# Side-chain substitutions in a minibinder for a mycobacterial XRE regulator

Target, an XRE family transcriptional regulator from Mycobacteriaceae: MSRRVLRGFDTTEFADVRRRRGLSVGELARLADVGVSTIHAWEAGRSTPQVDLLARVMEILDAPISQVVPIEPAERYPGDWRVLKGFTQPELAAQAKISTTTLRSIERAEFALTDANATTLAALLGITADEYRASYYCARHRPPGTPA

Starting binder, a 70-residue minibinder: QPIDINDPEDMMRRLAEIAVGSKDPLAVAYRLNAREHLKAGITVAETLKRFEAYRPRIEELIEEEKERRQ

Modelled complex:
């Protein structure tokens, strides 16, 4: 797959959050500046959200991304922590002052995680360096074919 | 401190302060204004109408905040 896949998106919970806020798909699309067909596809499970669009939508809904991406902390990969903060890879890489390619390789555990990068990335994600290292270890040992 | 939509000048300053660091501050202010008004039970239509009235002042406050941070 040529694009980054958002793990753990819960379509039922997403639609429930929208309904509890009393917003139609059309109203949410207008407020978040996201296509109506895009939100329909998310709720139908035909596609998973791009993280930047999901962040805009969840801001309007006044709900944390974790509510619709319910991956338990102990099971998170590094990219899951980034998604929960609403960062794209280029955005986080820019703030961490590393290349997007380097960040992608770290998130897949295909590039060594230095102490400096663990400290910087964890701080940007609002977690401890040890939590970031634990997620790197989980990604490194994930089952074959599991996206990270 | 929660954003108070019933104090528009203070609200607009808070939105500008939050938004100024982003790539598209006006878009951030737009969404934050929407979130806060919807939480308060304001209709979508009224929320959007209010944002258009607030827009010129929010733009001024964003520019003031950029200058202050230099």
């Amino acid at each position: 797959m040529s694009r980054r896949v958002l793990r753990g998106f819960d379509t039922t919970e997403f639609a429930d959050v929208r309904r509890r806020r009393g917003l139609s798909v059309g109203e949410l699309a207008r407020l978040a500046d996201v296509g109506v067909s895009t939100i329909h596809a998310w709720e139908a499970g035909r596609s998973t959200p791009q993280v930047d669009l999901l962040a805009r939508v969840m801001e309007i809904l006044d709900a944390p991304i974790s509510q619709v991406v319910p991956i338990e902390p102990a099971e998170r990969y590094p990219g899951d922590w980034r998604v929960l903060k609403g960062f794209t890879q280029p955005e986080l890489a820019a703030q961490a002052k590393i290349s997007t390619t380097t960040l992608r390789s770290i998130e897949r555990a295909e590039f060594a995680l230095t102490d400096a990068n663990a400290t910087t990335l964890a701080a940007l994600l609002g977690i401890t360096a040890d939590e970031y290292r634990a997620s790197y270890y989980c990604a490194r040992h994930r089952p074959p074919g599991t996206p990270a | 401190q929660p954003i108070d939509i019933n104090d528009p000048e203070d609200m607009m300053r808070r939105l500008a302060e939050i938004a100024v660091g982003s790539k598209d501050p006006l878009a951030v202010a737009y969404r934050l204004n929407a979130r806060e008004h919807l939480k308060a039970g304001i209709t979508v239509a009224e929320t959007l109408k209010r944002f258009e009235a607030y827009r010129p002042r929010i733009e001024e406050l964003i520019e003031e905040e950029k200058e202050r941070r230099q």

The site on the target combined a hydrophobic patch with charged side chains. Leu31 and Ile60, both in helices, and Leu23, in a loop, supplied the nonpolar surface. The charged residues included Glu27, Arg30, Arg56 and Glu59 in helices and Asp62 in a loop.

The starting binder met this surface with its second and third helices. From helix 2, Tyr30 lay against target Leu31, and Leu38 against target Leu23. Binder Arg31, Leu32, Arg35 and Lys39 together engaged the stretch from target Arg56 to Asp62. From helix 3, Val44 and Leu48 converged on target Leu31.

All structures and binding effects described here were computed, and none was measured. Each mutant was made from, and compared with, the best design up to that point, called the reference.

## The hydrophobic patch and its surroundings

Val28Arg was predicted to make the binder bind the target far worse. Val28, in binder helix 2, had no persistent contact with the target, and the arginine mutant could not be placed on the target with confidence. Since the valine had no steady interaction to lose, the contacts did not explain the result. The starting design remained the reference.

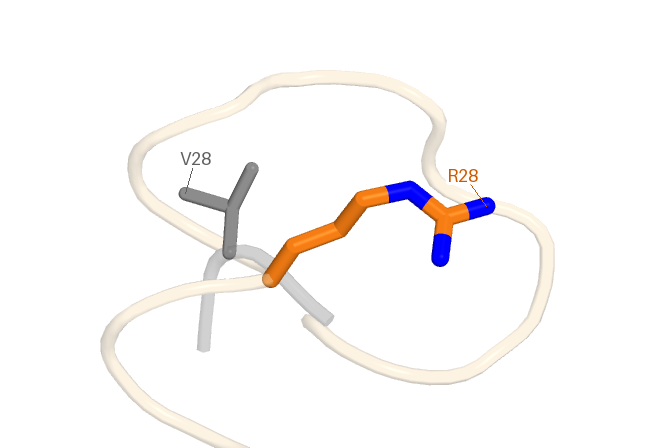
Val28Arg is overlaid on the reference pose with the old side chain in gray and the new in orange; target residues, blue in other close-ups, are too distant to be drawn. Throughout, dashed lines are the polar contacts of just the one model drawn; the description keeps to bonds found in a majority of the models.

For Val44Leu, the predicted affinity was far lower than that of the reference. Val44, in binder helix 3, had rested against target Glu27 and Leu31, whereas the mutant gave no reliable binding arrangement. Leucine is also hydrophobic, but it is one carbon larger and branches farther from the backbone. The loss suggested that shape mattered here as well as nonpolar character, and valine was retained.

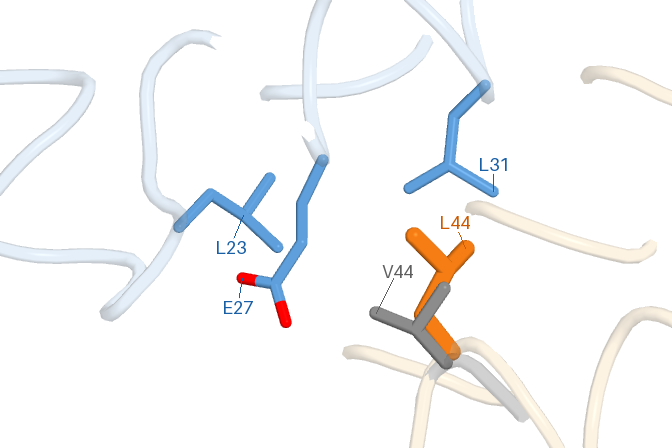
Val44Leu is superimposed on the reference pose beside target Leu23, Glu27 and Leu31.

Ala34Thr yielded a binder expected to grip the target far less firmly than the reference. The methyl group of Ala34, in binder helix 2, had only grazed target Leu31 and Ile60. With threonine, the position of the binder became uncertain. A slight contact can mark a place with little spare room, and the branched, polar threonine may have crowded these hydrophobic residues. Threonine also suits a helix less well than alanine. The substitution was dropped.

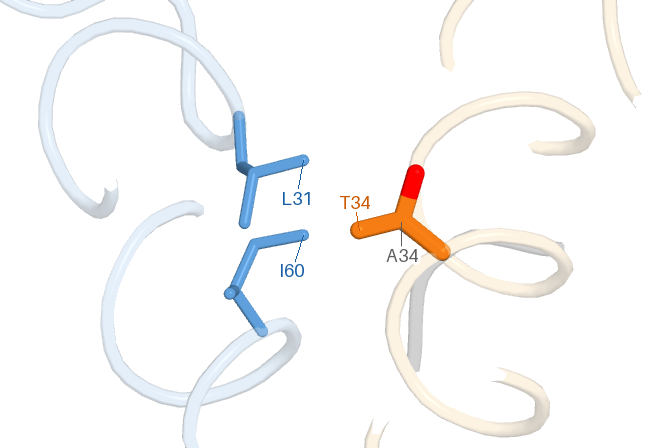
Ala34Thr is laid onto the reference pose with target Leu31 and Ile60.

For Leu38Tyr, the computed verdict was far worse binding. Leu38, farther along binder helix 2, had made an aliphatic contact with target Leu23, and no dependable complex emerged for the tyrosine mutant. A broad, rigid ring tipped with a hydroxyl probably fitted poorly where the two leucines had met. Leu38 stayed in place.

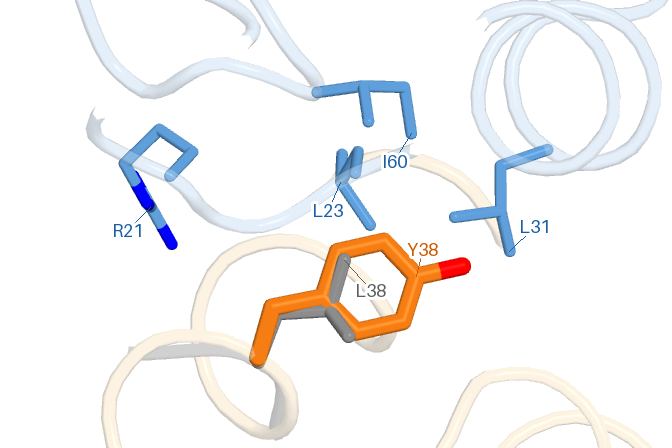
Leu38Tyr is overlaid on the reference pose among target Arg21, Leu23, Leu31 and Ile60.

Bearing the Tyr30Glu substitution, the binder was predicted to bind the target less strongly. The tyrosine, in binder helix 2, had leaned on target Leu31, while the modelled complex was too uncertain to assign contacts to the glutamate. The change removed an aromatic surface and introduced a negative charge, which may have been unwelcome near acidic groups of the target. The reference was unchanged.

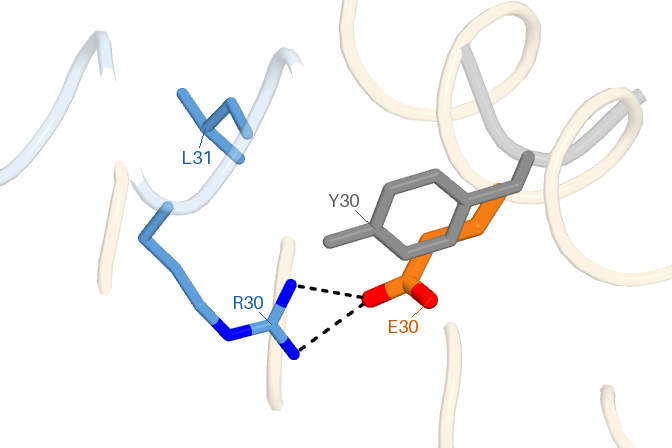
Tyr30Glu is shown with target Arg30 and Leu31.

Ala34Gly made the binder bind far worse in the prediction. It removed the methyl group that had brushed target Leu31 and Ile60, and the mutant had no well-defined placement. Both a larger and a smaller residue had thus fared badly at this position. Alanine may have filled a shallow space, or it may have steadied helix 2, since it favors a helix more than either threonine or glycine. Both readings fitted the results, and alanine was kept.

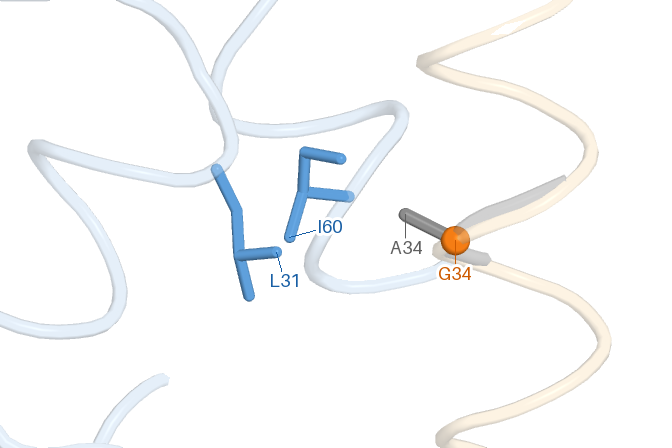
Ala34Gly is superimposed on the reference pose next to target Leu31 and Ile60.

## Where charged and nonpolar surfaces meet

With Arg31Trp, the computed affinity fell far below that of the reference. Arg31, in binder helix 2, had lain against target Arg56 and Ile60 and formed a salt bridge with target Glu59. Arginine suits such a boundary because its aliphatic stem can cover nonpolar surface while its tip pairs with a carboxylate. Tryptophan offered nonpolar bulk without the charge or flexibility, which may be why no trustworthy complex was obtained. It was not carried forward.

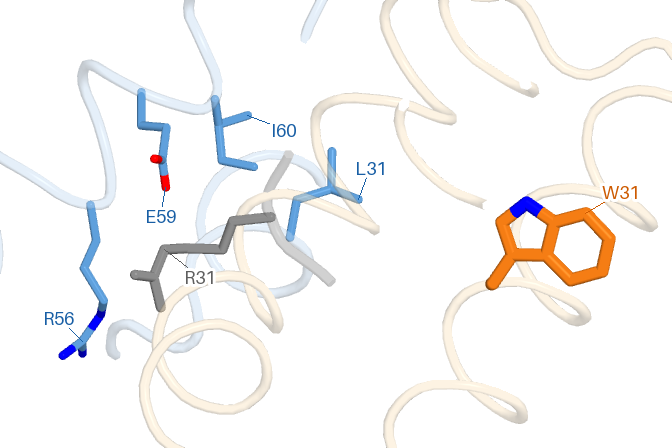
Arg31Trp is laid onto the reference pose with target Leu31, Arg56, Glu59 and Ile60.

Arg31Glu produced a binder whose modelled grip was far less firm than that of the reference. Binder Arg31 had sat close to the like charge of target Arg56, so an acid could in principle have turned repulsion into attraction. However, the reversal also gave up the salt bridge to target Glu59, and the mutant could not be positioned reliably. Pairing with Glu59 apparently outweighed the cost of lying near Arg56, and the arginine remained.

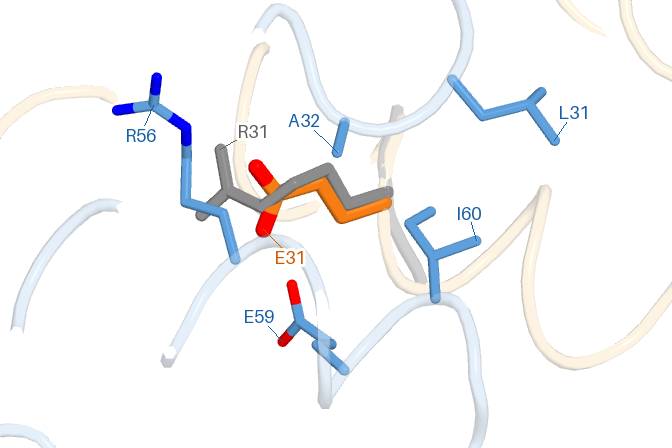
Arg31Glu is overlaid on the reference pose near target Leu31, Ala32, Arg56, Glu59 and Ile60.

The prediction for Val44Lys was far worse binding. Because binder Val44 touched target Glu27 as well as Leu31, a lysine might have found an acidic partner, but no credible arrangement of the complex resulted. As with leucine, a longer side chain seemed a poor replacement for the compact valine, and a charge beside target Leu31 may have added to the penalty. The starting design was still the reference.

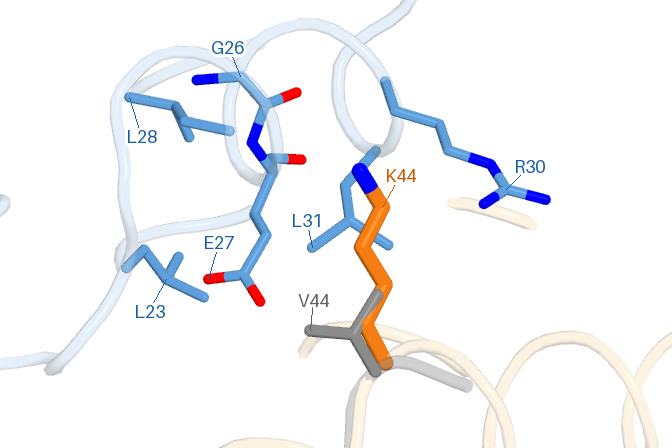
Val44Lys is superimposed on the reference pose, with target residues including Leu23, Glu27, Arg30 and Leu31.

Carrying Tyr30Lys, the binder was predicted to bind the target far more strongly. Binder position 30 exchanged the tyrosine's contact with target Leu31 for a salt bridge to Asp33, in a target loop. Elsewhere, binder Arg35 lost its contact with target Glu59, and binder Leu48 no longer touched target Arg30. The new charge pair appeared to more than repay these losses. This reading also fitted Tyr30Glu, whose acid would tend to be repelled by Asp33. The Tyr30Lys mutant became the reference.

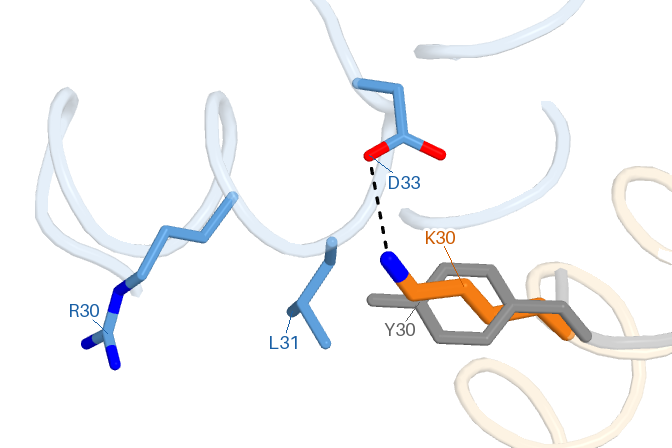
Tyr30Lys is shown with target Arg30, Leu31 and Asp33.

Arg31Glu, now made in the Lys30 background, was predicted to make the binder bind far worse. In this reference, binder Arg31 still touched target Arg56 and Ile60 and paired with Glu59, and replacing it again left the binding arrangement unresolved. The neighboring salt bridge from Lys30 evidently could not compensate, so the substitution was set aside.

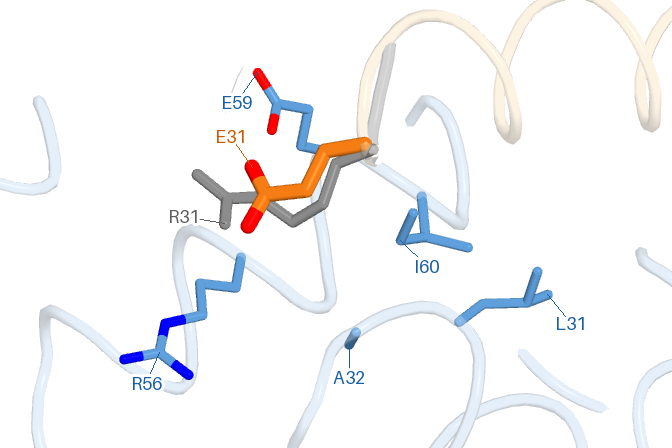
Arg31Glu is laid onto the pose of the Lys30 reference with target Leu31, Ala32, Arg56, Glu59 and Ile60.

For Arg31Lys, the expected affinity was far lower than that of the reference. Lysine preserved the positive charge, yet the mutant's contacts with target Arg56, Glu59 and Ile60 could not be established with confidence. Lysine is shorter than arginine and lacks its flat guanidinium group, which can donate several hydrogen bonds and lie against other side chains. Taken with the tryptophan and glutamate mutants, this suggested that the position depended on arginine's geometry as well as its charge. Arg31 was retained.

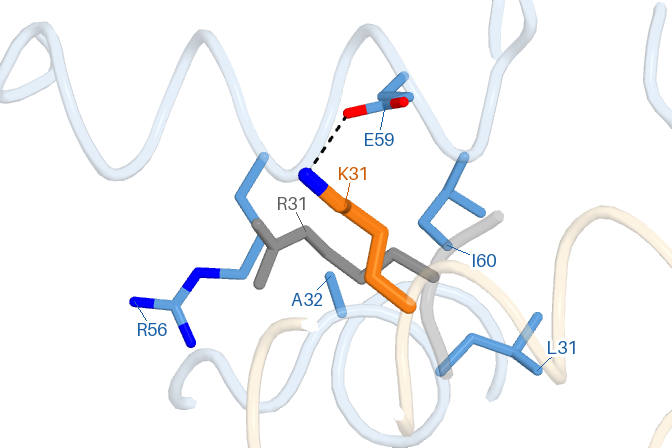
Arg31Lys is shown among target Leu31, Ala32, Arg56, Glu59 and Ile60.

## Binder helix 3 against the target helix

Val44Met gave a binder predicted to hold the target far less firmly than the reference. Methionine kept the valine's contacts with target Glu27 and Leu31 and also reached target Arg30. Meanwhile, the salt bridge from binder Lys30 to target Asp33 disappeared, as did the packing of binder Lys39 against target Asp62 and of binder Leu48 against target Leu31. The longer side chain may have shifted the whole binder, so that a local gain came with losses across the interface. Valine, shorter than every replacement tried, was kept.

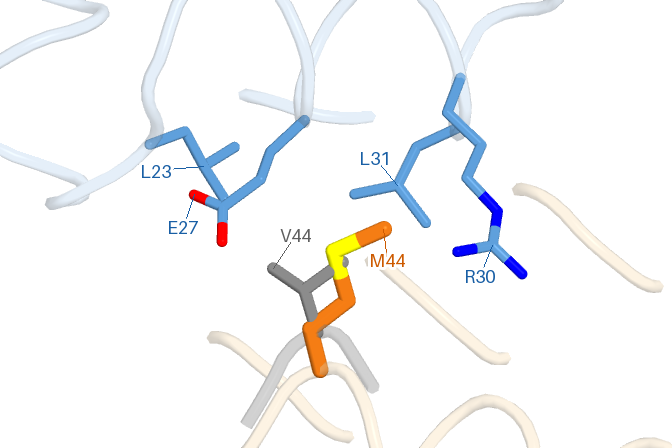
Val44Met is shown beside target Leu23, Glu27, Arg30 and Leu31.

For Leu48Glu, the computed verdict was better binding. In the reference, binder Leu48 touched only target Leu31. Glutamate preserved that contact, lay against target Arg30 and formed a salt bridge with it. Elsewhere, binder Arg35 regained its contact with target Glu59, while binder Lys39 ceased to pack against target Asp62. Glutamate probably suited this edge of the hydrophobic patch because its methylene groups could rest on the leucine while its carboxylate met the arginine. Tyr30Lys/Leu48Glu became the reference.

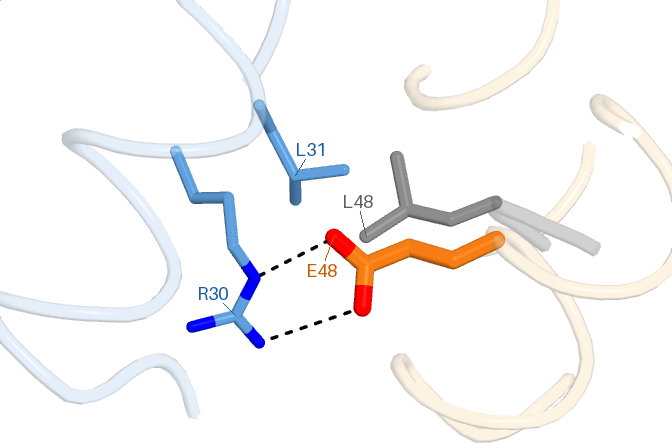
Leu48Glu is shown with target Arg30 and Leu31.

## The acidic edge at target Glu59 and Asp62

With the Arg35His substitution, the binder was expected to bind the target far less strongly. Arg35, in binder helix 2, had extended along target Glu59 and Asp62, whereas the histidine mutant found no convincing placement. Histidine is shorter and mostly uncharged at neutral pH. Although Arg35 had formed no salt bridge, its reach and positive charge probably complemented this acidic surface. The reference kept its arginine.

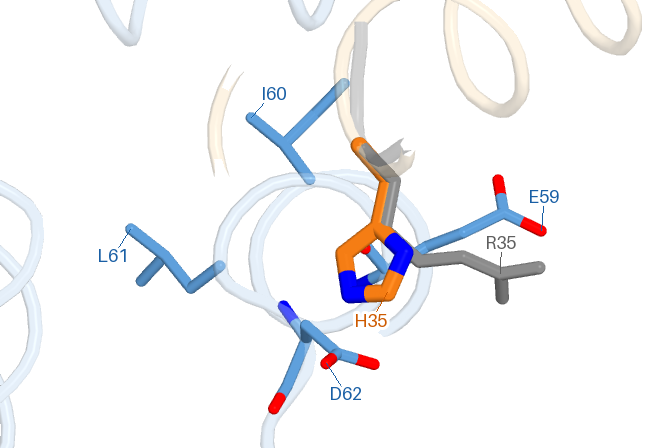
Arg35His is overlaid on the reference pose beside target Glu59, Ile60, Leu61 and Asp62.

Val28Arg, made in the Tyr30Lys/Leu48Glu background, was predicted to make the binder bind the target better. Where the valine had made no lasting contact, binder Arg28 reached target Glu59, lay against it and formed a salt bridge. Binder Lys39 recovered its packing against target Asp62. In exchange, binder Lys30 lost a hydrogen bond to the backbone of target Arg30, and binder Arg35 no longer touched Glu59.

The same substitution had been predicted to be far worse in the starting design. One interpretation is that Lys30 and Glu48 held the binder in a position from which a peripheral arginine could be useful, although no mutant showed which of them mattered for this. Val28Arg was carried forward.

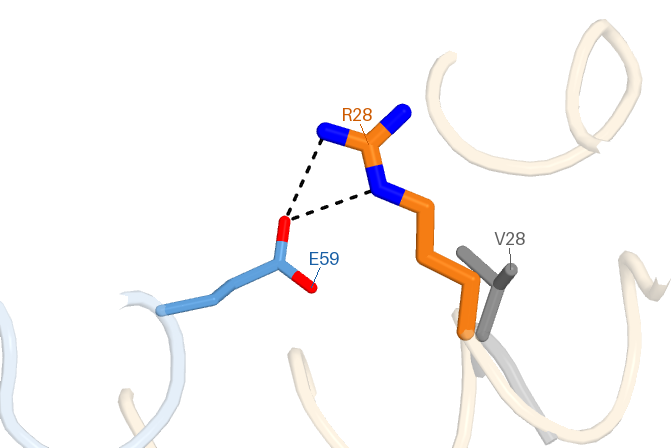
Val28Arg is shown with target Glu59.

## The interface as a whole

The best design was Val28Arg/Tyr30Lys/Leu48Glu. It was predicted to bind far better than the starting design, and its interface was modelled with confidence.

Its sequence: QPIDINDPEDMMRRLAEIAVGSKDPLARAKRLNAREHLKAGITVAETEKRFEAYRPRIEELIEEEKERRQ

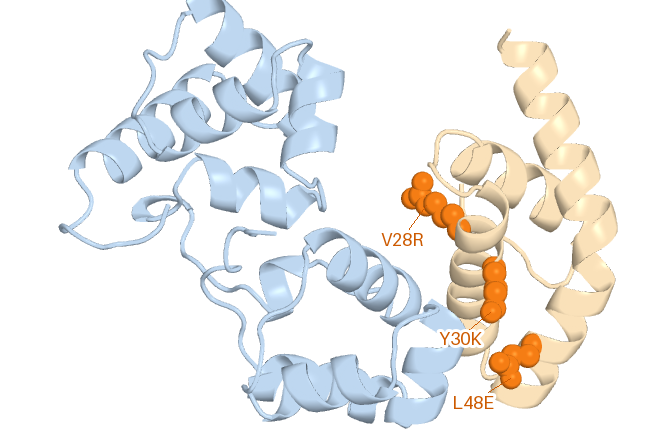
The whole final complex is shown with the target in pale blue, the binder in pale orange and the side chains that differ from the start as orange spheres.

Against this target, the predictions favored a closely fitted nonpolar center: alanine at binder position 34 near target Leu31 and Ile60, leucine at 38 against target Leu23, and compact valine at 44 against target Glu27 and Leu31. They also favored arginine at binder positions 31 and 35, the first paired with target Glu59 and the second lying along target Ile60 and Asp62. Binder Leu32 and Lys39 contacted target Glu59 and Asp62, respectively, but were never varied.

Around that center, the predictions rewarded complementary charges: binder Lys30 for target Asp33, binder Glu48 for target Arg30 and, once those were present, binder Arg28 for target Glu59. They argued against larger side chains at binder positions 34, 38 and 44, glycine at 34, an acid at 30 and histidine at 35, and against every replacement tried for Arg31, even the similarly charged lysine.